# Designing a minibinder for an Aquificaceae DUF6036 domain-containing protein

Target sequence: MIDLLRQFVVETGKPLDIILVGAMALPFYHVKLRFTQDLDAEIKQGDIEELYSYLKAKGLESDLSENISGWSIISMPSGYRERSRVVYKDQLLTIRVLSPEDYIIMKLRRGTAQDIEDAIEVAIAQKVKKEDLEVLFEKVLKESIKDTALFNFRRIYQVFTEELGRKVYNQNRPMP

Starting binder, 67 residues: NIDEDIRRAIREYLRRTGFVDEDDLEDLVEDIFRLFRRKNPNSARPLHDLRRFLRYYVAVHRGLRRQ

Structure prediction before any mutation:
Amino acid sequence: MIDLLRQFVVETGKPLDIILVGAMALPFYHVKLRFTQDLDAEIKQGDIEELYSYLKAKGLESDLSENISGWSIISMPSGYRERSRVVYKDQLLTIRVLSPEDYIIMKLRRGTAQDIEDAIEVAIAQKVKKEDLEVLFEKVLKESIKDTALFNFRRIYQVFTEELGRKVYNQNRPMP
Amino acid sequence: NIDEDIRRAIREYLRRTGFVDEDDLEDLVEDIFRLFRRKNPNSARPLHDLRRFLRYYVAVHRGLRRQ
């Protein structure tokens, strides 16, 4: 994936700065990459149409936008871009990932079974503290449009915390 | 007219998924359109952004429509 994006910036001669989300971000949290043919990202700098066409020509689907908070009525917590981490950088290419806490929130915004499992694996691998997640969770509740979807988001967050607690207990590994 | 393209795409998606009855379709199209534009007021690629928004919208609201 990194080499693919490096080839893109060499061929176009234009800078690309992205925040990688979704399954392709998992290795950067020390979580084993599951099979995926999707590259999903927030584009901080770069031509979305050119990148989409390039990825499609290479056999990859993608969801690319300038604002991943806008993918749902459930907002990303404010400051998520500033909390992102650079995981690769050269002259033309910068690849970032969300903080582990923001990634977990991003997954819980959709909250499918796979999303919850990814969030749990990242929480364990990155030793995410419950207190840090609760700060961001409350921020999302405060900053999102007041819609009944927030009840479902609370339920998904509760399912996540219960499953995480059960999984950590079964592994005899305390969460830090 | 990009706004009409957005509404058409919402309508098509809701019909294809059977998410809502035809009697409620146009009201929901307008509600989703308003929410989408509120969340994405300056989208450079509104039809691409809409695909992801609709999937999130349906996933989130299906849990609320179950008894």

The site centers on the target's loop around W71 and I73. Nearby lie acidic D40, E49 and D63, basic R109 and R110, and a stretch from I145 to N152. The binder meets this surface with its second and third helices and the loop between them.

Every complex described here is a model, and every binding outcome is a prediction, not a measurement. Each variant is made from, and compared with, the working design, meaning the best one so far.

## N to H at position 40, A to D at position 44

Q: In the binder's loop, N40 hydrogen bonds to the backbone of target G70, and A44 grazes target E66. How does this pair of swaps fare?

A: It ranks worse and is dropped. H40 keeps the G70 bond, while D44 puts a negative charge near E66. Repulsion is a plausible cause, though neither swap is tested alone.

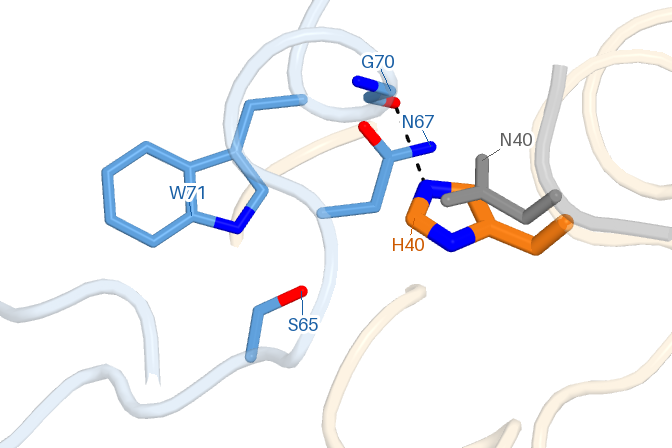
N to H at position 40 near target N67, G70 and W71, with the old side chain gray, the new one orange and target residues blue. Throughout, dashed lines are the polar contacts of just the one model drawn; the text counts only contacts that most of the models share.

## V to I at position 60

Q: V60, on the binder's third helix, rests against target A149, and its backbone bonds to target N152. What does one more carbon do?

A: The swap is predicted to boost binding and is kept. I60 reaches target I74, N152, F153 and I156, probably filling this largely hydrophobic patch more fully.

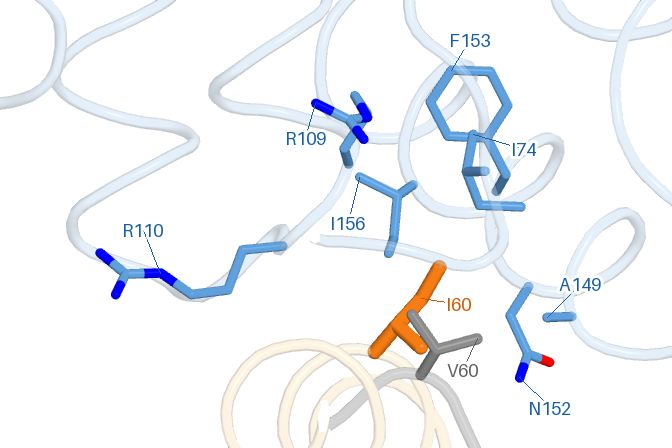
V to I at position 60, with target I74, A149, N152, F153 and I156.

## K to R at position 39, R to K at position 52

Q: Second-helix K39 lies against target G70, I73 and I145 and hydrogen bonds to S75. Third-helix R52 pairs with target D63 and touches W71. What if they trade side chains?

A: The variant ranks better and becomes the working design. R39 bonds to the target backbone at S69 and S72, as suits arginine's several donors. K52 forms salt bridges with target D40 and D63. Either swap could be responsible.

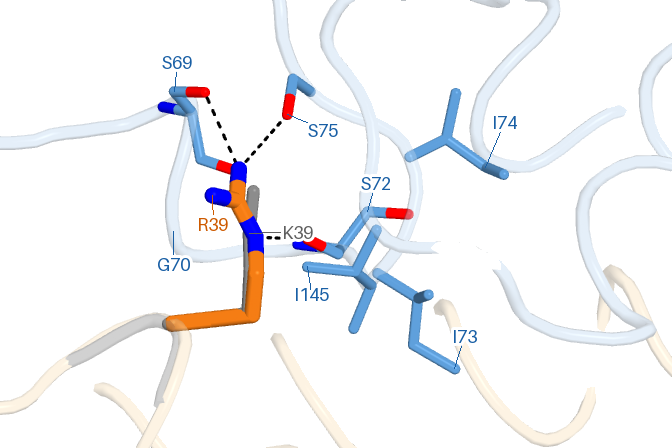
K to R at position 39, with target S69, S72, I73 and S75.

## D to R at position 49, A to Y at position 59

Q: On the third helix, D49 hydrogen bonds to target S65, and A59 touches target R110. How do larger residues compare?

A: They score far below the working design. R49 pairs with target E49 and E66, and Y59 contacts target R110 and T112, but binder R45 leaves target I48. The added bulk may unsettle neighboring contacts.

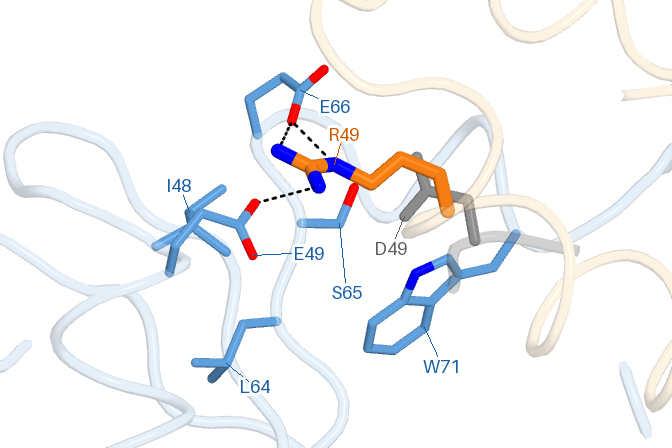
D to R at position 49, with target I48, E49, S65 and E66.

## R to K at position 45, F to N at position 53

Q: The binder's loop residue R45 touches target I48 and pairs with E49. Third-helix F53 covers target S72 and I73. What follows from swapping both?

A: A far weaker binder is expected. The model cannot place it reliably, so its contacts are unknown. Loss of the aromatic ring is a reasonable suspect, but position 45 may contribute.

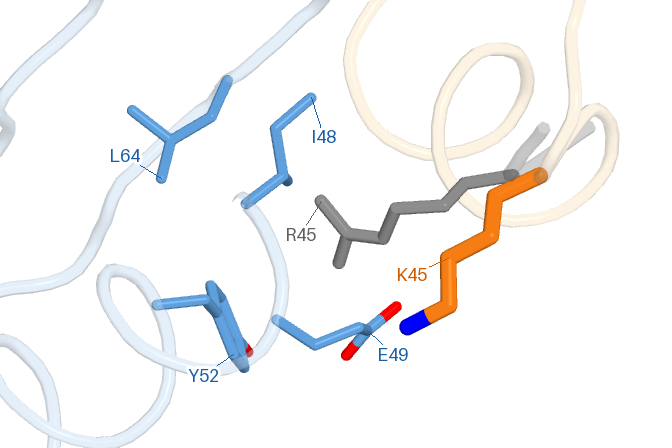
R to K at position 45, with the variant overlaid on the earlier pose beside target I48, E49 and Y52.

## H to F at position 61

Q: Third-helix H61 leans on target A149. Does a nonpolar ring change anything?

A: The variant ranks about the same, so H61 stays. F61 touches target N152 as well as A149, apparently to little effect.

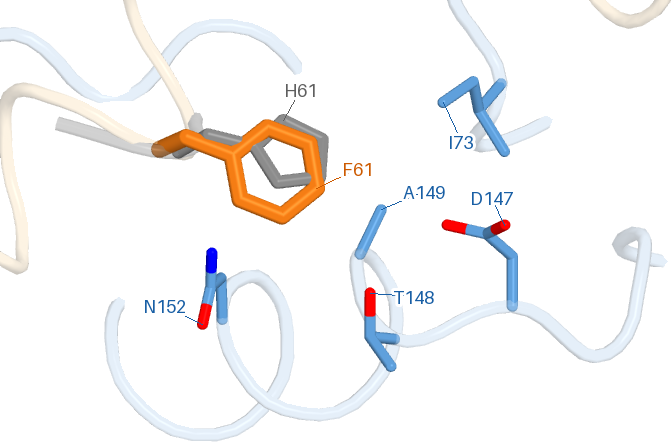
H to F at position 61, with target D147, A149 and N152.

## H to S at position 61

Q: What if binder H61, against target A149, shrinks to serine instead?

A: Predicted binding hardly moves, and the swap is not kept. S61 only brushes target N152. With large and small residues both tolerated, this position seems to contribute little.

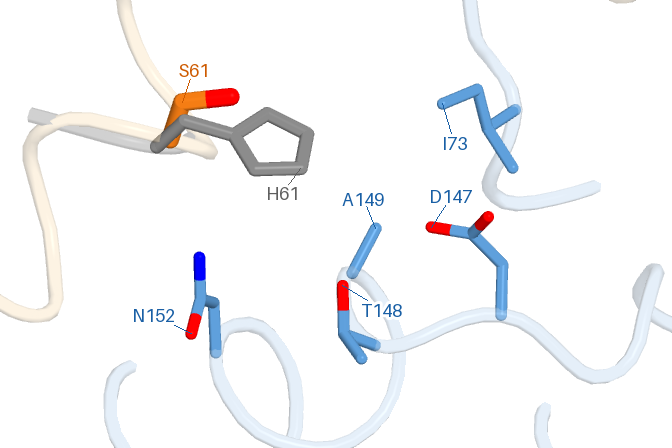
H to S at position 61, with target D147, A149 and N152.

## R to K at position 51

Q: Third-helix R51 forms a salt bridge with target D63. How does lysine compare?

A: It scores about level, and R51 remains. K51 makes no lasting contact. The bridge may be dispensable because binder K52 and R55 also engage D63.

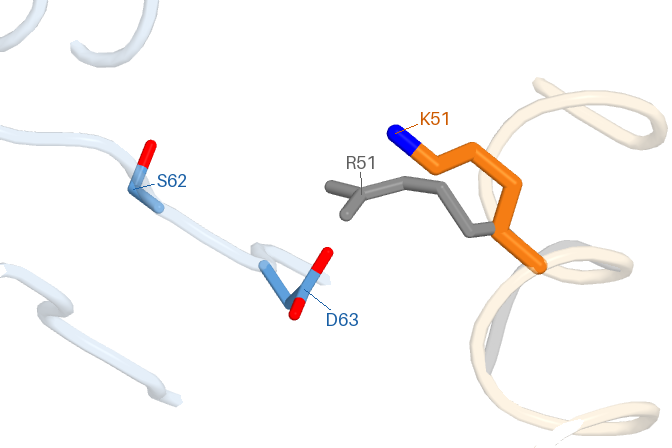
R to K at position 51, with target S62 and D63.

## R to E at position 65

Q: Near the end of the third helix, R65 just reaches target N152. What does reversing its charge do?

A: The swap is computed to be roughly neutral and is left out. E65 has no consistent target partner, which suggests a peripheral position.

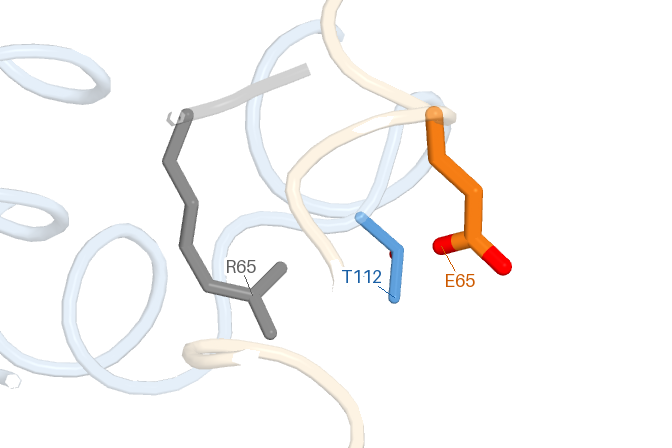
R to E at position 65 near target T112, with the old binder overlaid on the new pose.

## R to L at position 39, R to Q at position 45

Q: Binder R39 bonds to target S69 and S72, while binder R45 pairs with target E49. What happens without these two charges?

A: The ranking is essentially unchanged, and both arginines stay. L39 touches target I73, and Q45 touches target I48. New hydrogen bonds, from binder H48 to target E49 and binder D49 to target W71, may offset the losses.

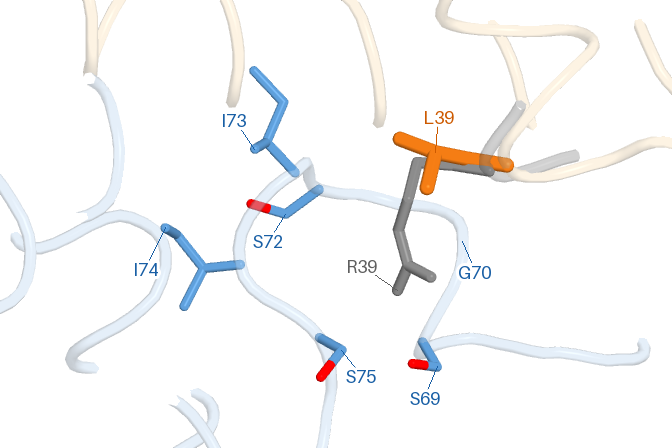
R to L at position 39, with target S69, S72 and I73.

## N to S at position 40, K to Y at position 52

Q: Binder N40 bonds to target G70, and binder K52 bridges target D40 and D63. How do serine and tyrosine fare?

A: Together they are predicted to diminish binding greatly. S40 scarcely meets G70. Y52 still lies against target D63 and W71 but forms no salt bridge. Losing the charge beside two acids probably matters, as may the lost G70 bond.

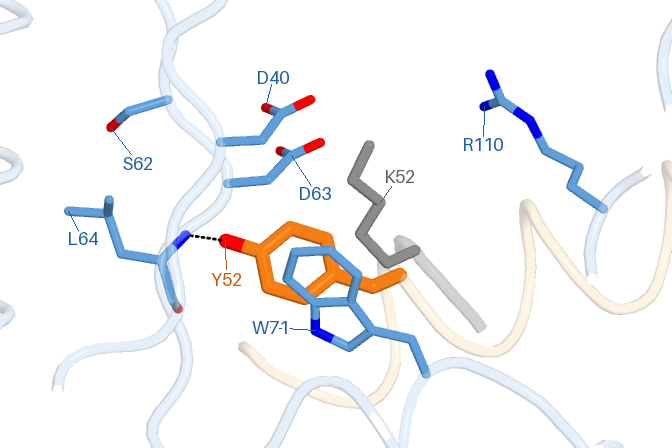
K to Y at position 52, with target D40, D63 and W71.

## D to E at position 49, F to E at position 53

Q: Binder D49 bonds to target S65, and binder F53 sits on target S72 and I73. What do two glutamates do?

A: They are computed to be highly unfavorable, and no trustworthy binding arrangement emerges. Both variants lacking F53 share this fate, suggesting that its ring anchors the interface, although each carries another swap.

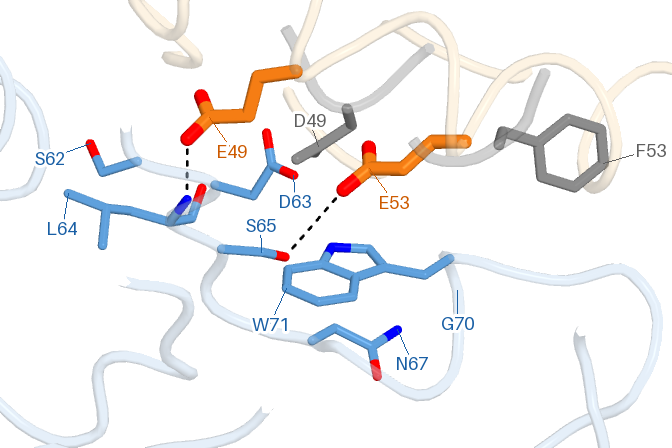
F to E at position 53 and D to E at position 49, with target D63, S65 and W71.

## D to R at position 49, I to Q at position 60

Q: Binder D49 bonds to target S65, while binder I60 nestles among target I74, A149, F153 and I156. Where does this variant rank?

A: It ranks worse than the working design. R49 keeps the S65 bond and pairs with target E66, and Q60 hydrogen bonds to target S72 and the R109 backbone. These bonds may not repay the lost hydrophobic packing, though R49 could share the blame.

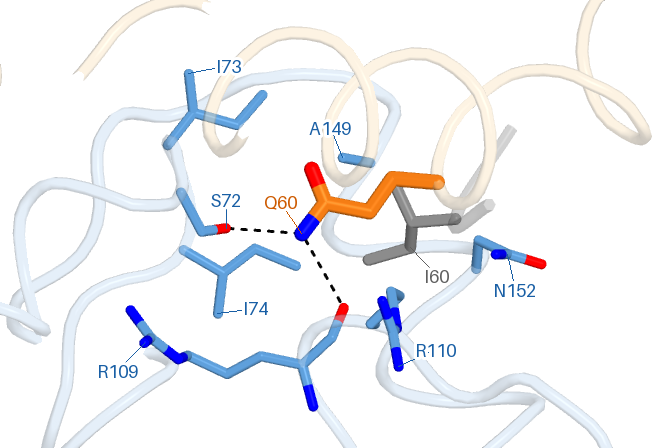
I to Q at position 60, with target S72, I74, R109 and N152.

## R to W at position 38, R to Q at position 39

Q: On the second helix, R38 touches target I145, and R39 bonds to target S69 and S72. What comes of replacing both?

A: The variant is expected to be a weaker binder. W38 still meets I145. Q39 bonds to target S72, I73 and S75 but no longer to S69. The contacts do not clearly explain the decline.

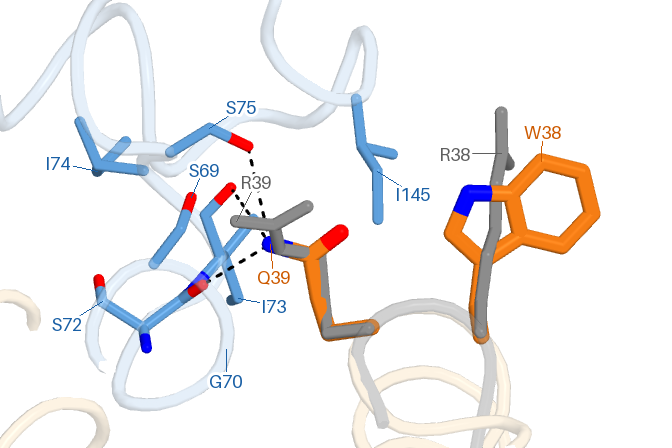
R to Q at position 39 and R to W at position 38, with target S72, I73, S75 and I145.

## R to Y at position 39

Q: Binder R39 also lies along target G70, I73 and S75. What does tyrosine do there on its own?

A: It scores far below the working design. Y39 touches target I73 and I145 and bonds to their backbones, giving up S69 and S72. Since the leucine variant loses those bonds without a net penalty, the rigid, bulky ring may be the trouble.

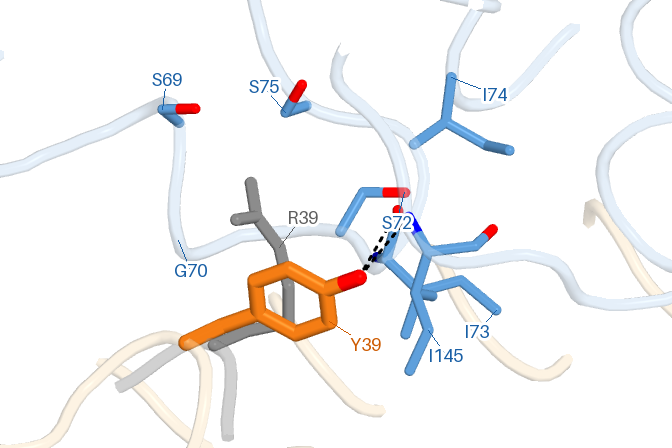
R to Y at position 39, with target S69, S72, I73 and I145.

## D to Q at position 49, Y to W at position 57

Q: On the third helix, D49 bonds to target S65, and Y57 rests on target I73. How do an amide and a larger ring compare?

A: The pair is computed to be favorable and joins the working design. Q49 keeps the S65 bond, adds bonds to target W71 and the N67 backbone, and packs against W71. W57 only skims I73. Glutamine thus looks the likelier contributor, but no variant isolates it.

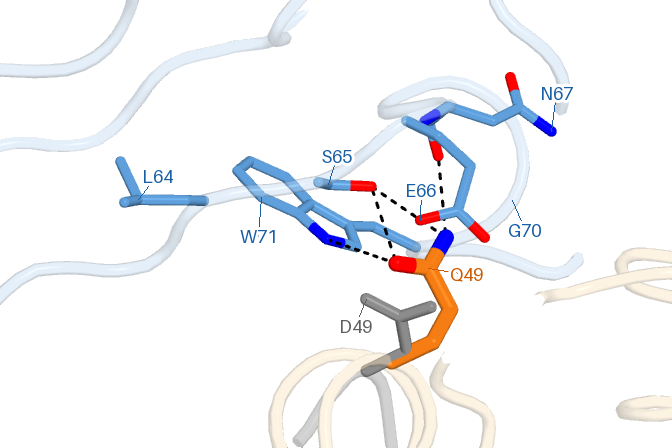
D to Q at position 49, with target S65, N67 and W71.

## Q to R at position 49, K to R at position 52

Q: Binder Q49 bonds to target S65, N67 and W71, and binder K52 pairs with target D40 and D63. What if both become arginine?

A: The variant ranks far worse and is dropped. R52 keeps both salt bridges, whereas R49 trades glutamine's hydrogen bonds for a bridge to target E66. That lost network is the more likely cause.

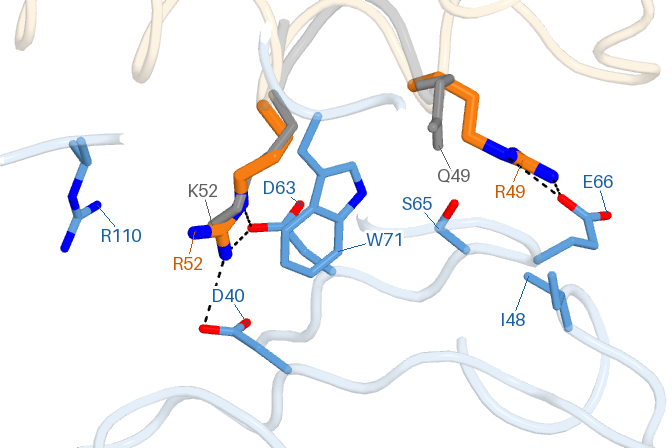
K to R at position 52 and Q to R at position 49, with target D40, D63, E66 and W71.

## The final design

The best design overall: NIDEDIRRAIREYLRRTGFVDEDDLEDLVEDIFRLFRRRNPNSARPLHQLRKFLRYWVAIHRGLRRQ

It carries K to R at position 39, D to Q at position 49, R to K at position 52, Y to W at position 57 and V to I at position 60. It ranks far better than the start, and its interface is modeled with confidence.

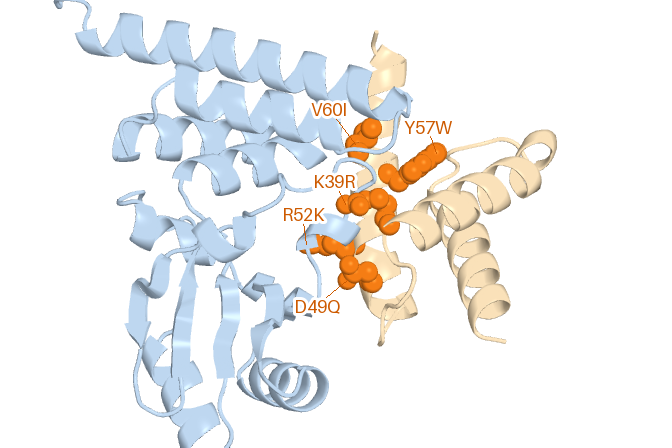
The final complex, with the target pale blue, the binder pale orange and side chains that differ from the start as orange spheres.

## What this target wants from a binder

The predictions favor a third helix that combines polar and hydrophobic contacts. Binder Q49 offers a neutral amide to target S65, N67 and W71, and binder K52 offers a positive charge to target D40 and D63. Binder F53 lays a ring over target S72 and I73, while binder I60 adds nonpolar bulk near target A149 and N152. From outside that helix, R39 and N40 hydrogen bond to the target loop's backbone. Only the gain from I60 is isolated by a single swap.

The predictions disfavor tyrosine at binder position 39. On the less certain evidence of paired swaps, they also disfavor arginine at 49, tyrosine at 52, polar residues at 53 or 60, and an acid at 44. Positions 51, 61 and 65 tolerate the swaps tried, and a new salt bridge is no guarantee of better predicted binding.